# Nanobody design against Bacteroidales ClpS

The target was ClpS, the adapter protein of the ATP-dependent Clp protease, from Bacteroidales.

Target sequence: MSTHTRTIRSKHTQFKLKEPPMYNVIMHNDDVTTMDFVVYVLVRIFRKSEDDAETLMLKVHNEGSAIVGTYSQDIAQSKANYTMNLAKANNFPLQLTIEETR

Starting nanobody: EVQLVESGGGLVKPGGSLRLSCAASGFSLSTSSMAWFRQAPGKEREFVSAIDSGGSTYYADSVKGRFTISRDNAKNSLYLQMNSLRAEDTAVYYCARVFMPPEGLTPDHVIYWGQGTLVTVSS

Modelled complex:
């Protein structure tokens, strides 16, 4: 069940309000950002348990990237932007991107 | 294992001075951003002072000109010199390792807390 739309020409006119697309926040590996910073971000900003944060941190390290959360577009972009601003303030080149879920 | 152990708290009269110490182990203080927070009875923990990894210092408005943060990299220790103490400085003082945000420091930026040391300023 993906969307709610209203068709104007229907006798039972329904507005189908399409549910907003959800976005994955993807964290990308680099050679400078420390593991304790990554775990900190995953716990505090992405609300992971410490165990899940360590697992995700290792996934980013070993696989080059990982999805760290799924949110509406505005929340996903806000969390990604804040995380990169925090990283930059601490001289880390950490990058996050967002992509629409399928 | 990371440990932060504060000392130097005690009872002091208004106008007096105290020097708080924080011994760090399990990481290098010289490459870290460090801070002091305090918690008065019935209040939230609040930022007092910070020193970033580059050596720049930061102070809450309420303590500027009275408190001085410093570190001794050889002893891996952080200090807070508190002068001209006031009754409203009464609190448990916490040493903390932090990530410095582009905005102001809050408890959400703390990675590790010390155990705290009590400072009481009273006649």
């Amino acid at each position: 069940m993906s969307t709610h739309t209203r068709t104007i020409r229907s006798k039972h006119t329904q507005f189908k309000l399409k549910e907003p697309p959800m976005y994955n926040v993807i964290m990308h590996n680099d050679d400078v950002t420390t593991m304790d910073f990554v775990v900190y971000v995953l716990v505090r900003i992405f609300r992971k348990s410490e165990d899940d944060a360590e697992t995700l941190m290792l996934k980013v390290h070993n696989e080059g990237s990982a999805i760290v959360g799924t949110y509406s577009q505005d929340i996903a972009q806000s969390k990604a932007n804040y995380t990169m601003n925090l990283a930059k303030a601490n001289n880390f080149p950490l990058q996050l991107t967002i992509e629409e879920t399928r | 294992e990371v440990q932060l152990v504060e000392s130097g708290g005690g009872l002091v009269k208004p106008g007096g001075s105290l020097r708080l110490s924080c011994a760090a182990s399990g990481f290098s203080l010289s490459t870290s951003s460090m801070a002091w927070f305090r918690q008065a009875p019935g209040k939230e923990r609040e930022f007092v002072s910070a020193i970033d990894s580059g050596g720049s210092t930061y102070y809450a408005d309420s303590v500027k000109g009275r408190f001085t943060i410093s570190r001794d990299n050889a002893k891996n220790s952080l200090y807070l010199q508190m002068n001209s103490l006031r009754a409203e400085d009464t609190a448990v003082y916490y040493c903390a390792r932090v990530f410095m945000p582009p905005e102001g420091l809050t408890p959400d930026h703390v990675i590790y807390w010390g155990q705290g040391t009590l400072v009481t300023v009273s006649s």

The starting design sat on the target through CDR3. Binder Arg97 and Asp108 formed salt bridges with target Asp36 and Arg44, respectively, while binder Phe99 lay against target Asp36, Phe37, Tyr40 and Asn90. The middle of the loop reached target residues from Tyr82 to Asn90.

Numbering is sequential along each chain and follows no antibody scheme. All structures and binding outcomes here were computed predictions, not measurements. Each trial mutated the template, meaning the best design so far.

## CDR1 and the middle of CDR3

Trial 1 put isoleucine in place of Leu29, a CDR1 residue with no lasting target contact. The ranking was essentially unchanged, and the template was kept. Isoleucine also stayed off the interface, which probably made the swap unimportant.

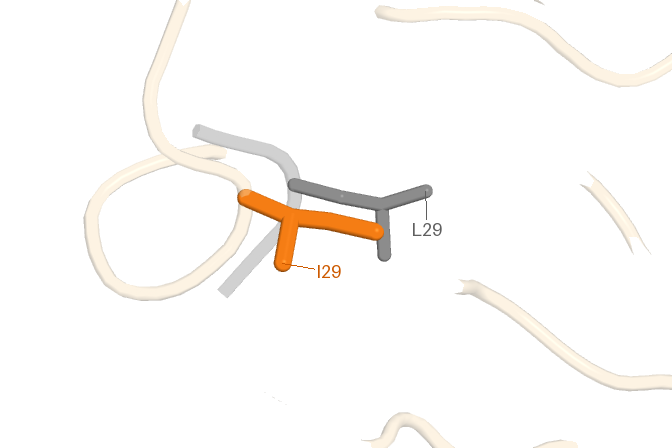
Isoleucine (orange) in place of Leu29 (gray), with target residues, blue in other close-ups, too distant to draw. In every panel, a dashed line is a polar contact in that particular model; some don't hold up in repeat predictions, and the text doesn't count them.

Trial 2 put threonine in place of Met100, whose backbone hydrogen-bonded to target Asn90. Predicted binding was far stronger, and this became the template. Threonine made no stable contact, but the pose shifted: binder Val2 met target Glu50 and Asp51, while binder Pro102 left target Asn85 and Leu86, and binder Glu103 lost its bond to target Tyr82. The gain may have come from this new seating.

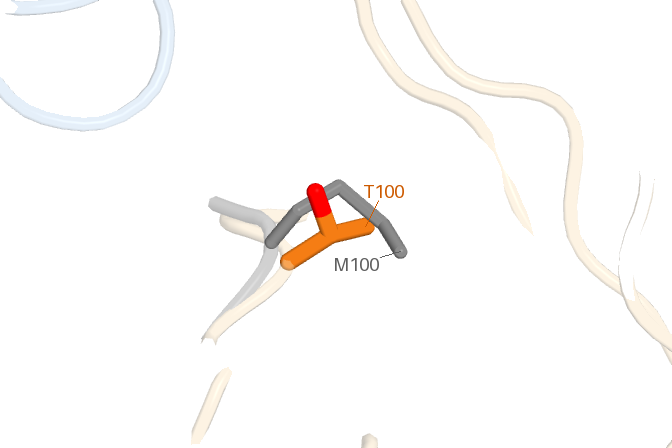
Threonine in place of Met100, with the old binder overlaid on the new pose.

## Around target Asp36 and Phe37

Trial 3 tested histidine in place of Ser33, which hydrogen-bonded to target Asp36 through both backbone and side chain. It ranked far worse. No reliable pose emerged, perhaps because the ring could not fit where the small hydroxyl had.

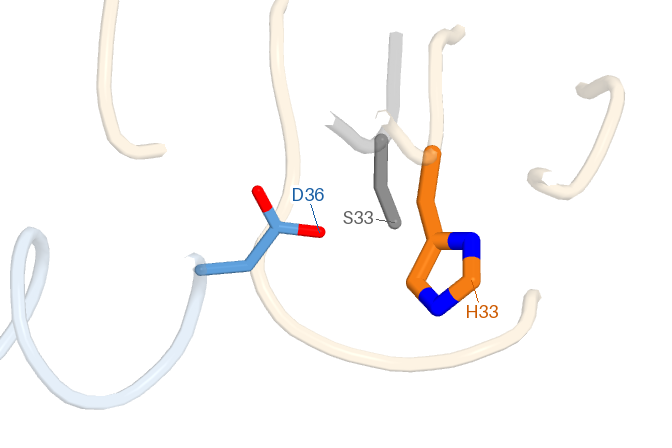
Histidine in place of Ser33, beside target Asp36.

Trial 4 combined asparagine in place of Phe27 with tyrosines in place of Thr31 and Ser53. Phe27 had rested against target Glu54, while Thr31 grazed target Met35 and Asp36, and Ser53 grazed Asp36. Predicted binding was much weaker. Tyr31 packed against target Met35, but Asn27 and Tyr53 made only glancing contact. Binder Val2 lost its packing with target Asp51, and binder Tyr112 its bond to target Glu54. That edge may have loosened, though no single mutation could be blamed.

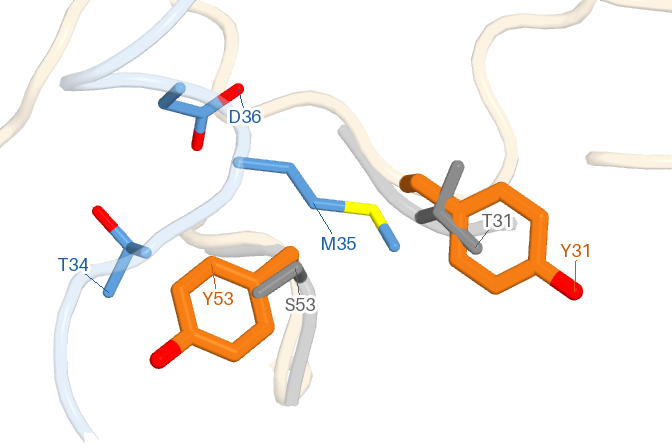
Tyrosines in place of Thr31 and Ser53, near target Thr34, Met35 and Asp36.

Trial 5 put asparagine in place of Ser33, the CDR1 partner of target Asp36. The design ranked far worse. Asparagine kept both kinds of hydrogen bond and added packing, so the contacts did not explain the drop.

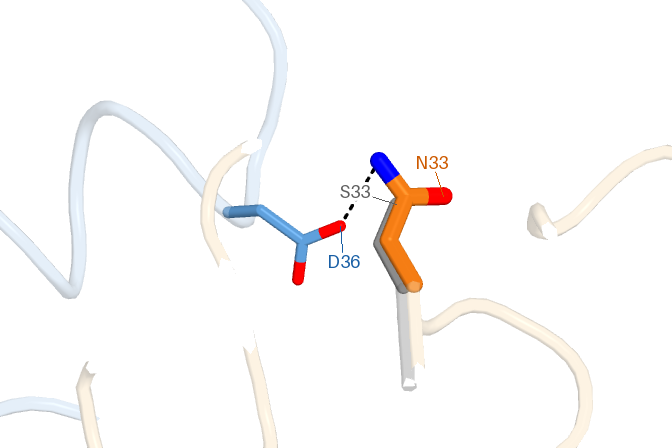
Asparagine in place of Ser33, beside target Asp36.

Trial 6 introduced alanine in place of Ser33, lysine in place of Arg97 and valine in place of Phe99. Ser33 had bonded to target Asp36, and Arg97 had bridged target Asp36 and Glu54 while touching Val39. Phe99 had nestled among target Phe37, Tyr40, Asn90 and Phe92. Predicted binding was weaker. Ala33 lost contact, Lys97 reached only Asp36, and Val99 touched target Phe37, Tyr40 and Leu86. The pose shifted, detaching binder Val2, and new contacts, including a salt bridge from binder Asp108 to target Arg44, apparently did not compensate.

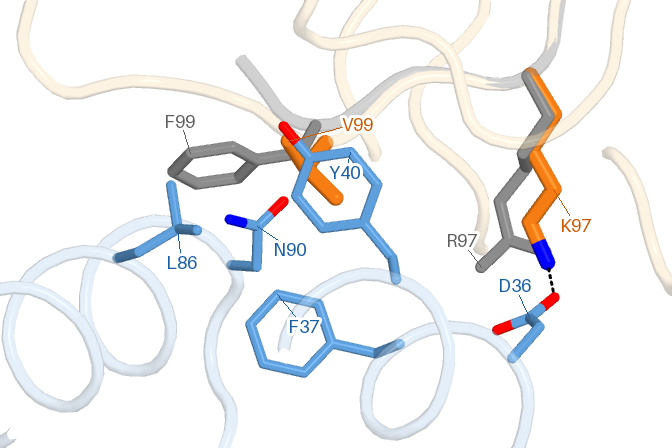
Valine in place of Phe99 and lysine in place of Arg97, near target Asp36, Phe37 and Tyr40, with the old binder overlaid on the new pose.

Trial 7 isolated lysine in place of Arg97, the link between target Asp36 and Glu54. It ranked far worse. The binder could not be placed with confidence, suggesting that lysine's single amine substituted poorly for a broad guanidinium group spanning two carboxylates.

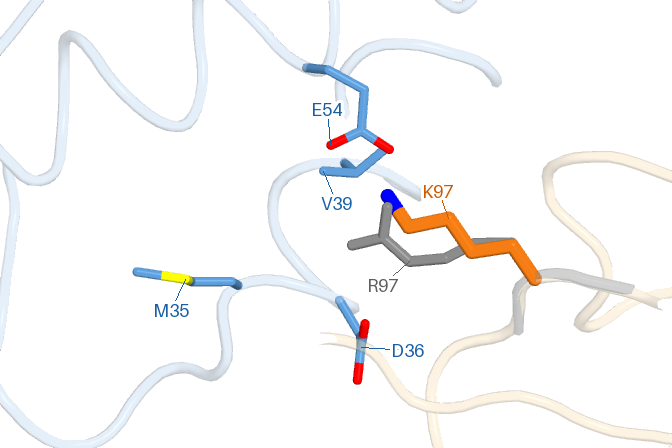
Lysine in place of Arg97, overlaid on the template pose near target Asp36, Val39 and Glu54.

Trial 8 put asparagine in place of Phe99, which lay against target Phe37, Tyr40, Asn90 and Phe92. Predicted binding weakened sharply. The pose was uncertain, and a small polar amide probably suited this aromatic patch poorly.

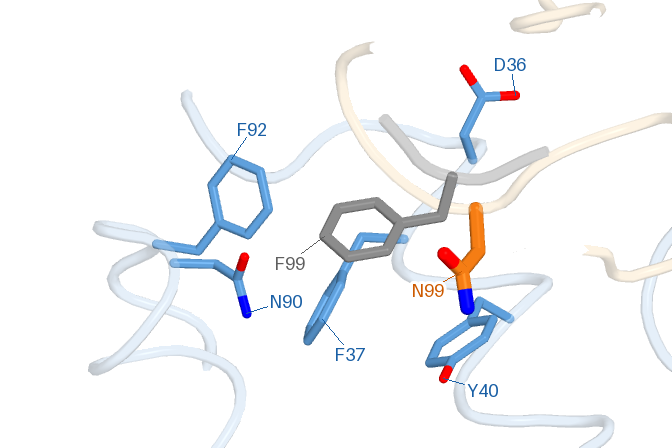
Asparagine in place of Phe99, overlaid on the template pose near target Phe37, Tyr40 and Phe92.

## The interface rim and neighboring loop positions

Trial 9 brought phenylalanine in place of Ser53, aspartate in place of Glu103 and proline in place of Val110. Ser53 and Glu103 had brushed target Asp36 and Asn90, respectively, and the Val110 backbone had bonded to target Arg44. The variant ranked far worse and had no dependable pose. Proline may have distorted CDR3, but its effect was not isolated.

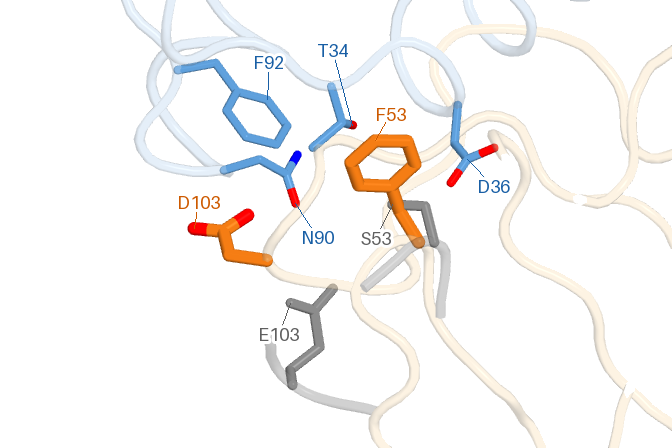
Phenylalanine in place of Ser53 and aspartate in place of Glu103, overlaid on the template pose near target Asp36 and Asn90.

Trial 10 used asparagine in place of Gly26, arginine in place of Ser32 and tyrosine in place of Phe99. Gly26 had skimmed target Glu54, Ser32 had skimmed target Asp36, and Phe99 had occupied the aromatic patch. Predicted binding was far weaker. The pose was unresolved, and added bulk at any of these sites could have been responsible.

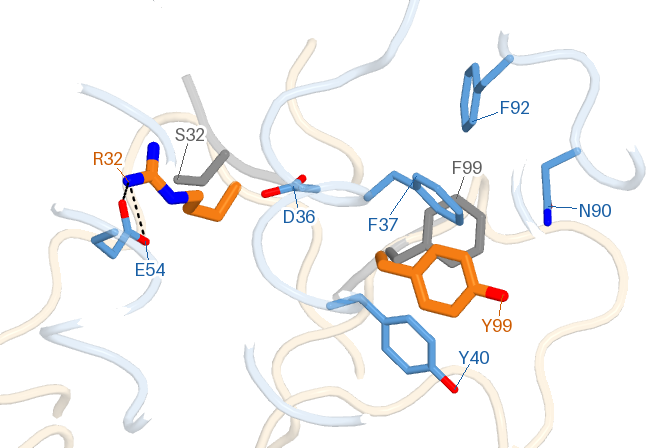
Tyrosine in place of Phe99 and arginine in place of Ser32, near target Asp36, Phe37, Tyr40 and Glu54.

Trial 11 put glycine in place of Ser32, which touched target Asp36 only lightly. It ranked far worse, with no trustworthy pose. So faint a contact hardly explained this, though glycine may have loosened the loop carrying binder Ser33.

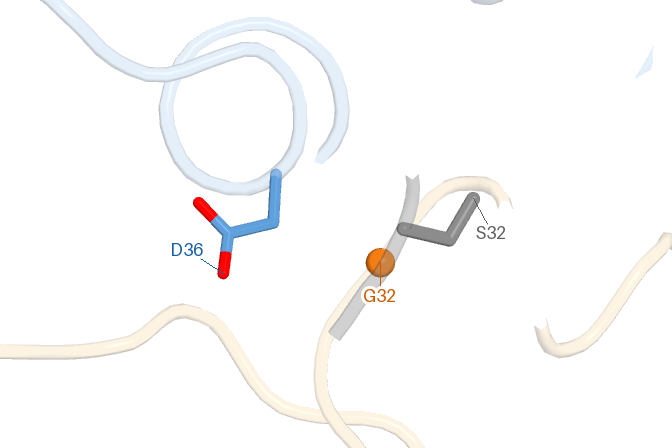
Glycine in place of Ser32, beside target Asp36.

Trial 12 combined methionine in place of Gly26, aspartate in place of Val98 and tyrosine in place of Asp108. Gly26 and Val98 had grazed target Glu54 and Asp36, respectively, and the Asp108 backbone had bonded to target Tyr40 and Arg44. Much weaker binding was predicted, without a settled pose. Repulsion between the new aspartate and target Asp36 was one possible cause.

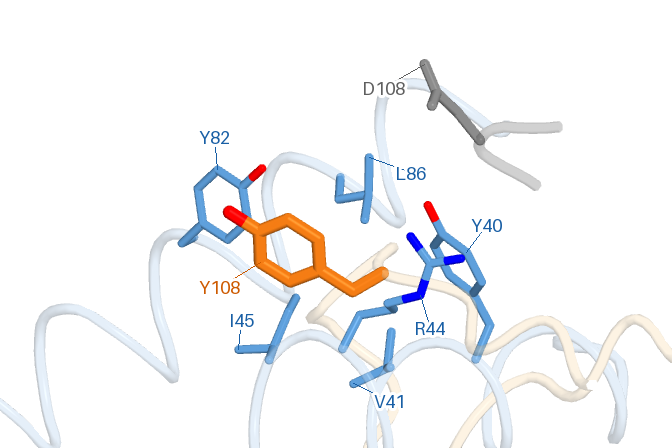
Tyrosine in place of Asp108, overlaid on the template pose near target Tyr40, Arg44 and Tyr82.

Trial 13 combined isoleucine in place of Leu29, methionine in place of Thr100 and isoleucine in place of Gly104. None of the old residues had a persistent target contact. The design ranked better and became the template. The new residues also lacked such contacts, and binder Asp108 lost its backbone bond to target Arg44, so the contacts left the gain unexplained. An effect on loop shape was possible.

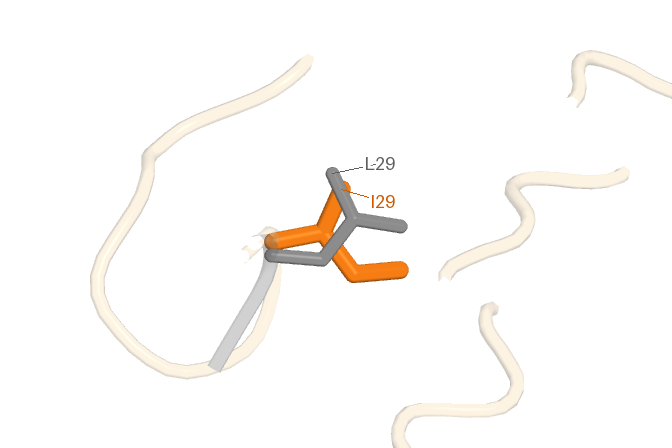
Isoleucine in place of Leu29, with no target residue near enough to draw.

## The CDR3 stem and its neighbors

Trial 14 put lysine in place of Tyr112, which packed against target Glu50 and Glu54 and hydrogen-bonded to both, at Glu50 through the target's backbone. Predicted binding was weaker. Lysine kept only the Glu50 packing, suggesting that the ring and hydroxyl mattered more than a complementary charge.

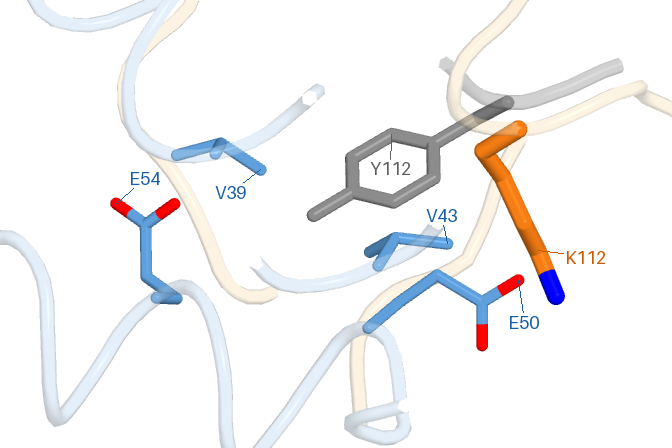
Lysine in place of Tyr112, near target Glu50 and Glu54.

Trial 15 introduced threonine in place of Ser33, proline in place of Ile111 and phenylalanine in place of Tyr112. Ser33 had bonded to target Asp36, Ile111 had covered target Asp36, Val39 and Tyr40, and Tyr112 had held target Glu50 and Glu54. The variant ranked far worse. Its placement was uncertain, possibly reflecting crowding, a constrained backbone or the missing tyrosine hydroxyl.

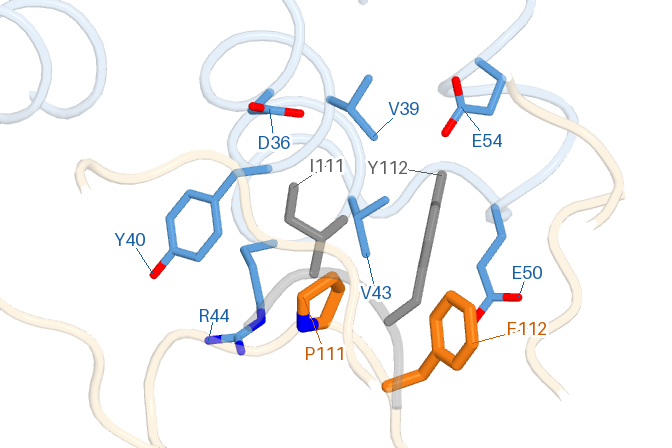
Phenylalanine in place of Tyr112 and proline in place of Ile111, overlaid on the template pose near target Val39, Tyr40, Glu50 and Glu54.

Trial 16 tested phenylalanine in place of Ser33, isoleucine in place of Pro102 and leucine in place of Ile111. Pro102 had leaned on target Asn90, and the other two had met the target around Asp36. Predicted binding was far weaker, and no clear pose emerged. Bulk at position 33 was a plausible but unisolated cause.

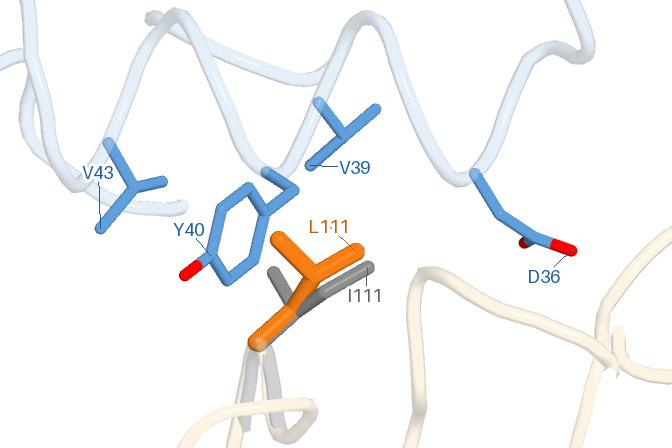
Leucine in place of Ile111, overlaid on the template pose near target Asp36, Val39 and Tyr40.

Trial 17 put arginine in place of Ser33, tryptophan in place of Asp108 and asparagine in place of Ile111. Between them, the old residues had engaged target Asp36, Val39 and Tyr40. This design ranked far worse and lacked a reliable pose. Larger side chains and lost hydrophobic packing could both have contributed.

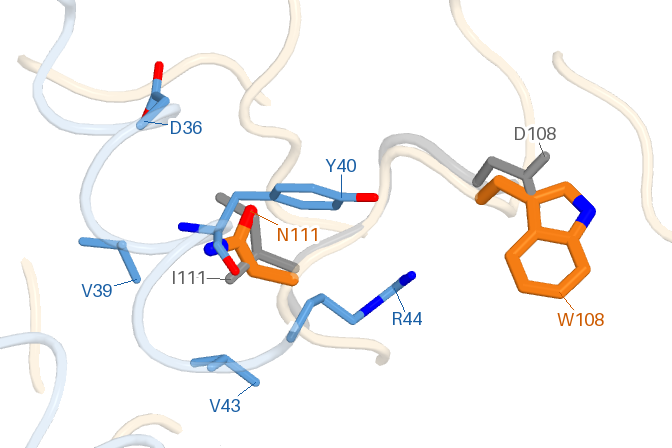
Asparagine in place of Ile111 and tryptophan in place of Asp108, overlaid on the template pose near target Val39, Tyr40 and Arg44.

## The whole interface

The best design came from trial 13: EVQLVESGGGLVKPGGSLRLSCAASGFSISTSSMAWFRQAPGKEREFVSAIDSGGSTYYADSVKGRFTISRDNAKNSLYLQMNSLRAEDTAVYYCARVFMPPEILTPDHVIYWGQGTLVTVSS

It ranked far better than the start and had a confidently predicted interface. With Met100 restored, only Ile29 and Ile104 differed from the starting sequence. Ile29 alone had changed little, which pointed to an indirect role for Ile104, perhaps together with Ile29.

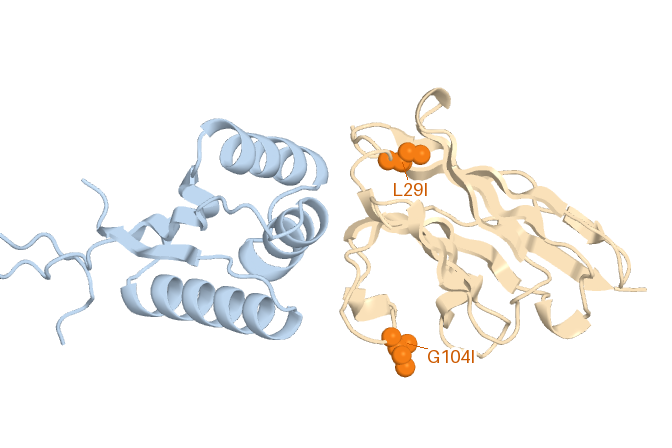
The final complex, with the target pale blue, the binder pale orange and side chains that differ from the start as orange spheres.

The predictions favored a binder centered on target Asp36, with a small serine at binder position 33 to hydrogen-bond to it and arginine at 97 to bridge it and target Glu54. They favored phenylalanine at 99 and isoleucine at 111 over target Phe37, Val39 and Tyr40, although Ile111 was never mutated alone, and tyrosine at 112 against target Glu50 and Glu54. Binder Val2, Phe27 and Pro102 supplied packing at the edges, while the backbone at 108 and 110 held target Tyr40 and Arg44.

The predictions disfavored larger residues at binder position 33, glycine at 32, a small polar residue at 99, and lysine at 97 or 112. Even on this acidic surface, side-chain shape and hydrogen-bond geometry appeared to count for more than positive charge alone.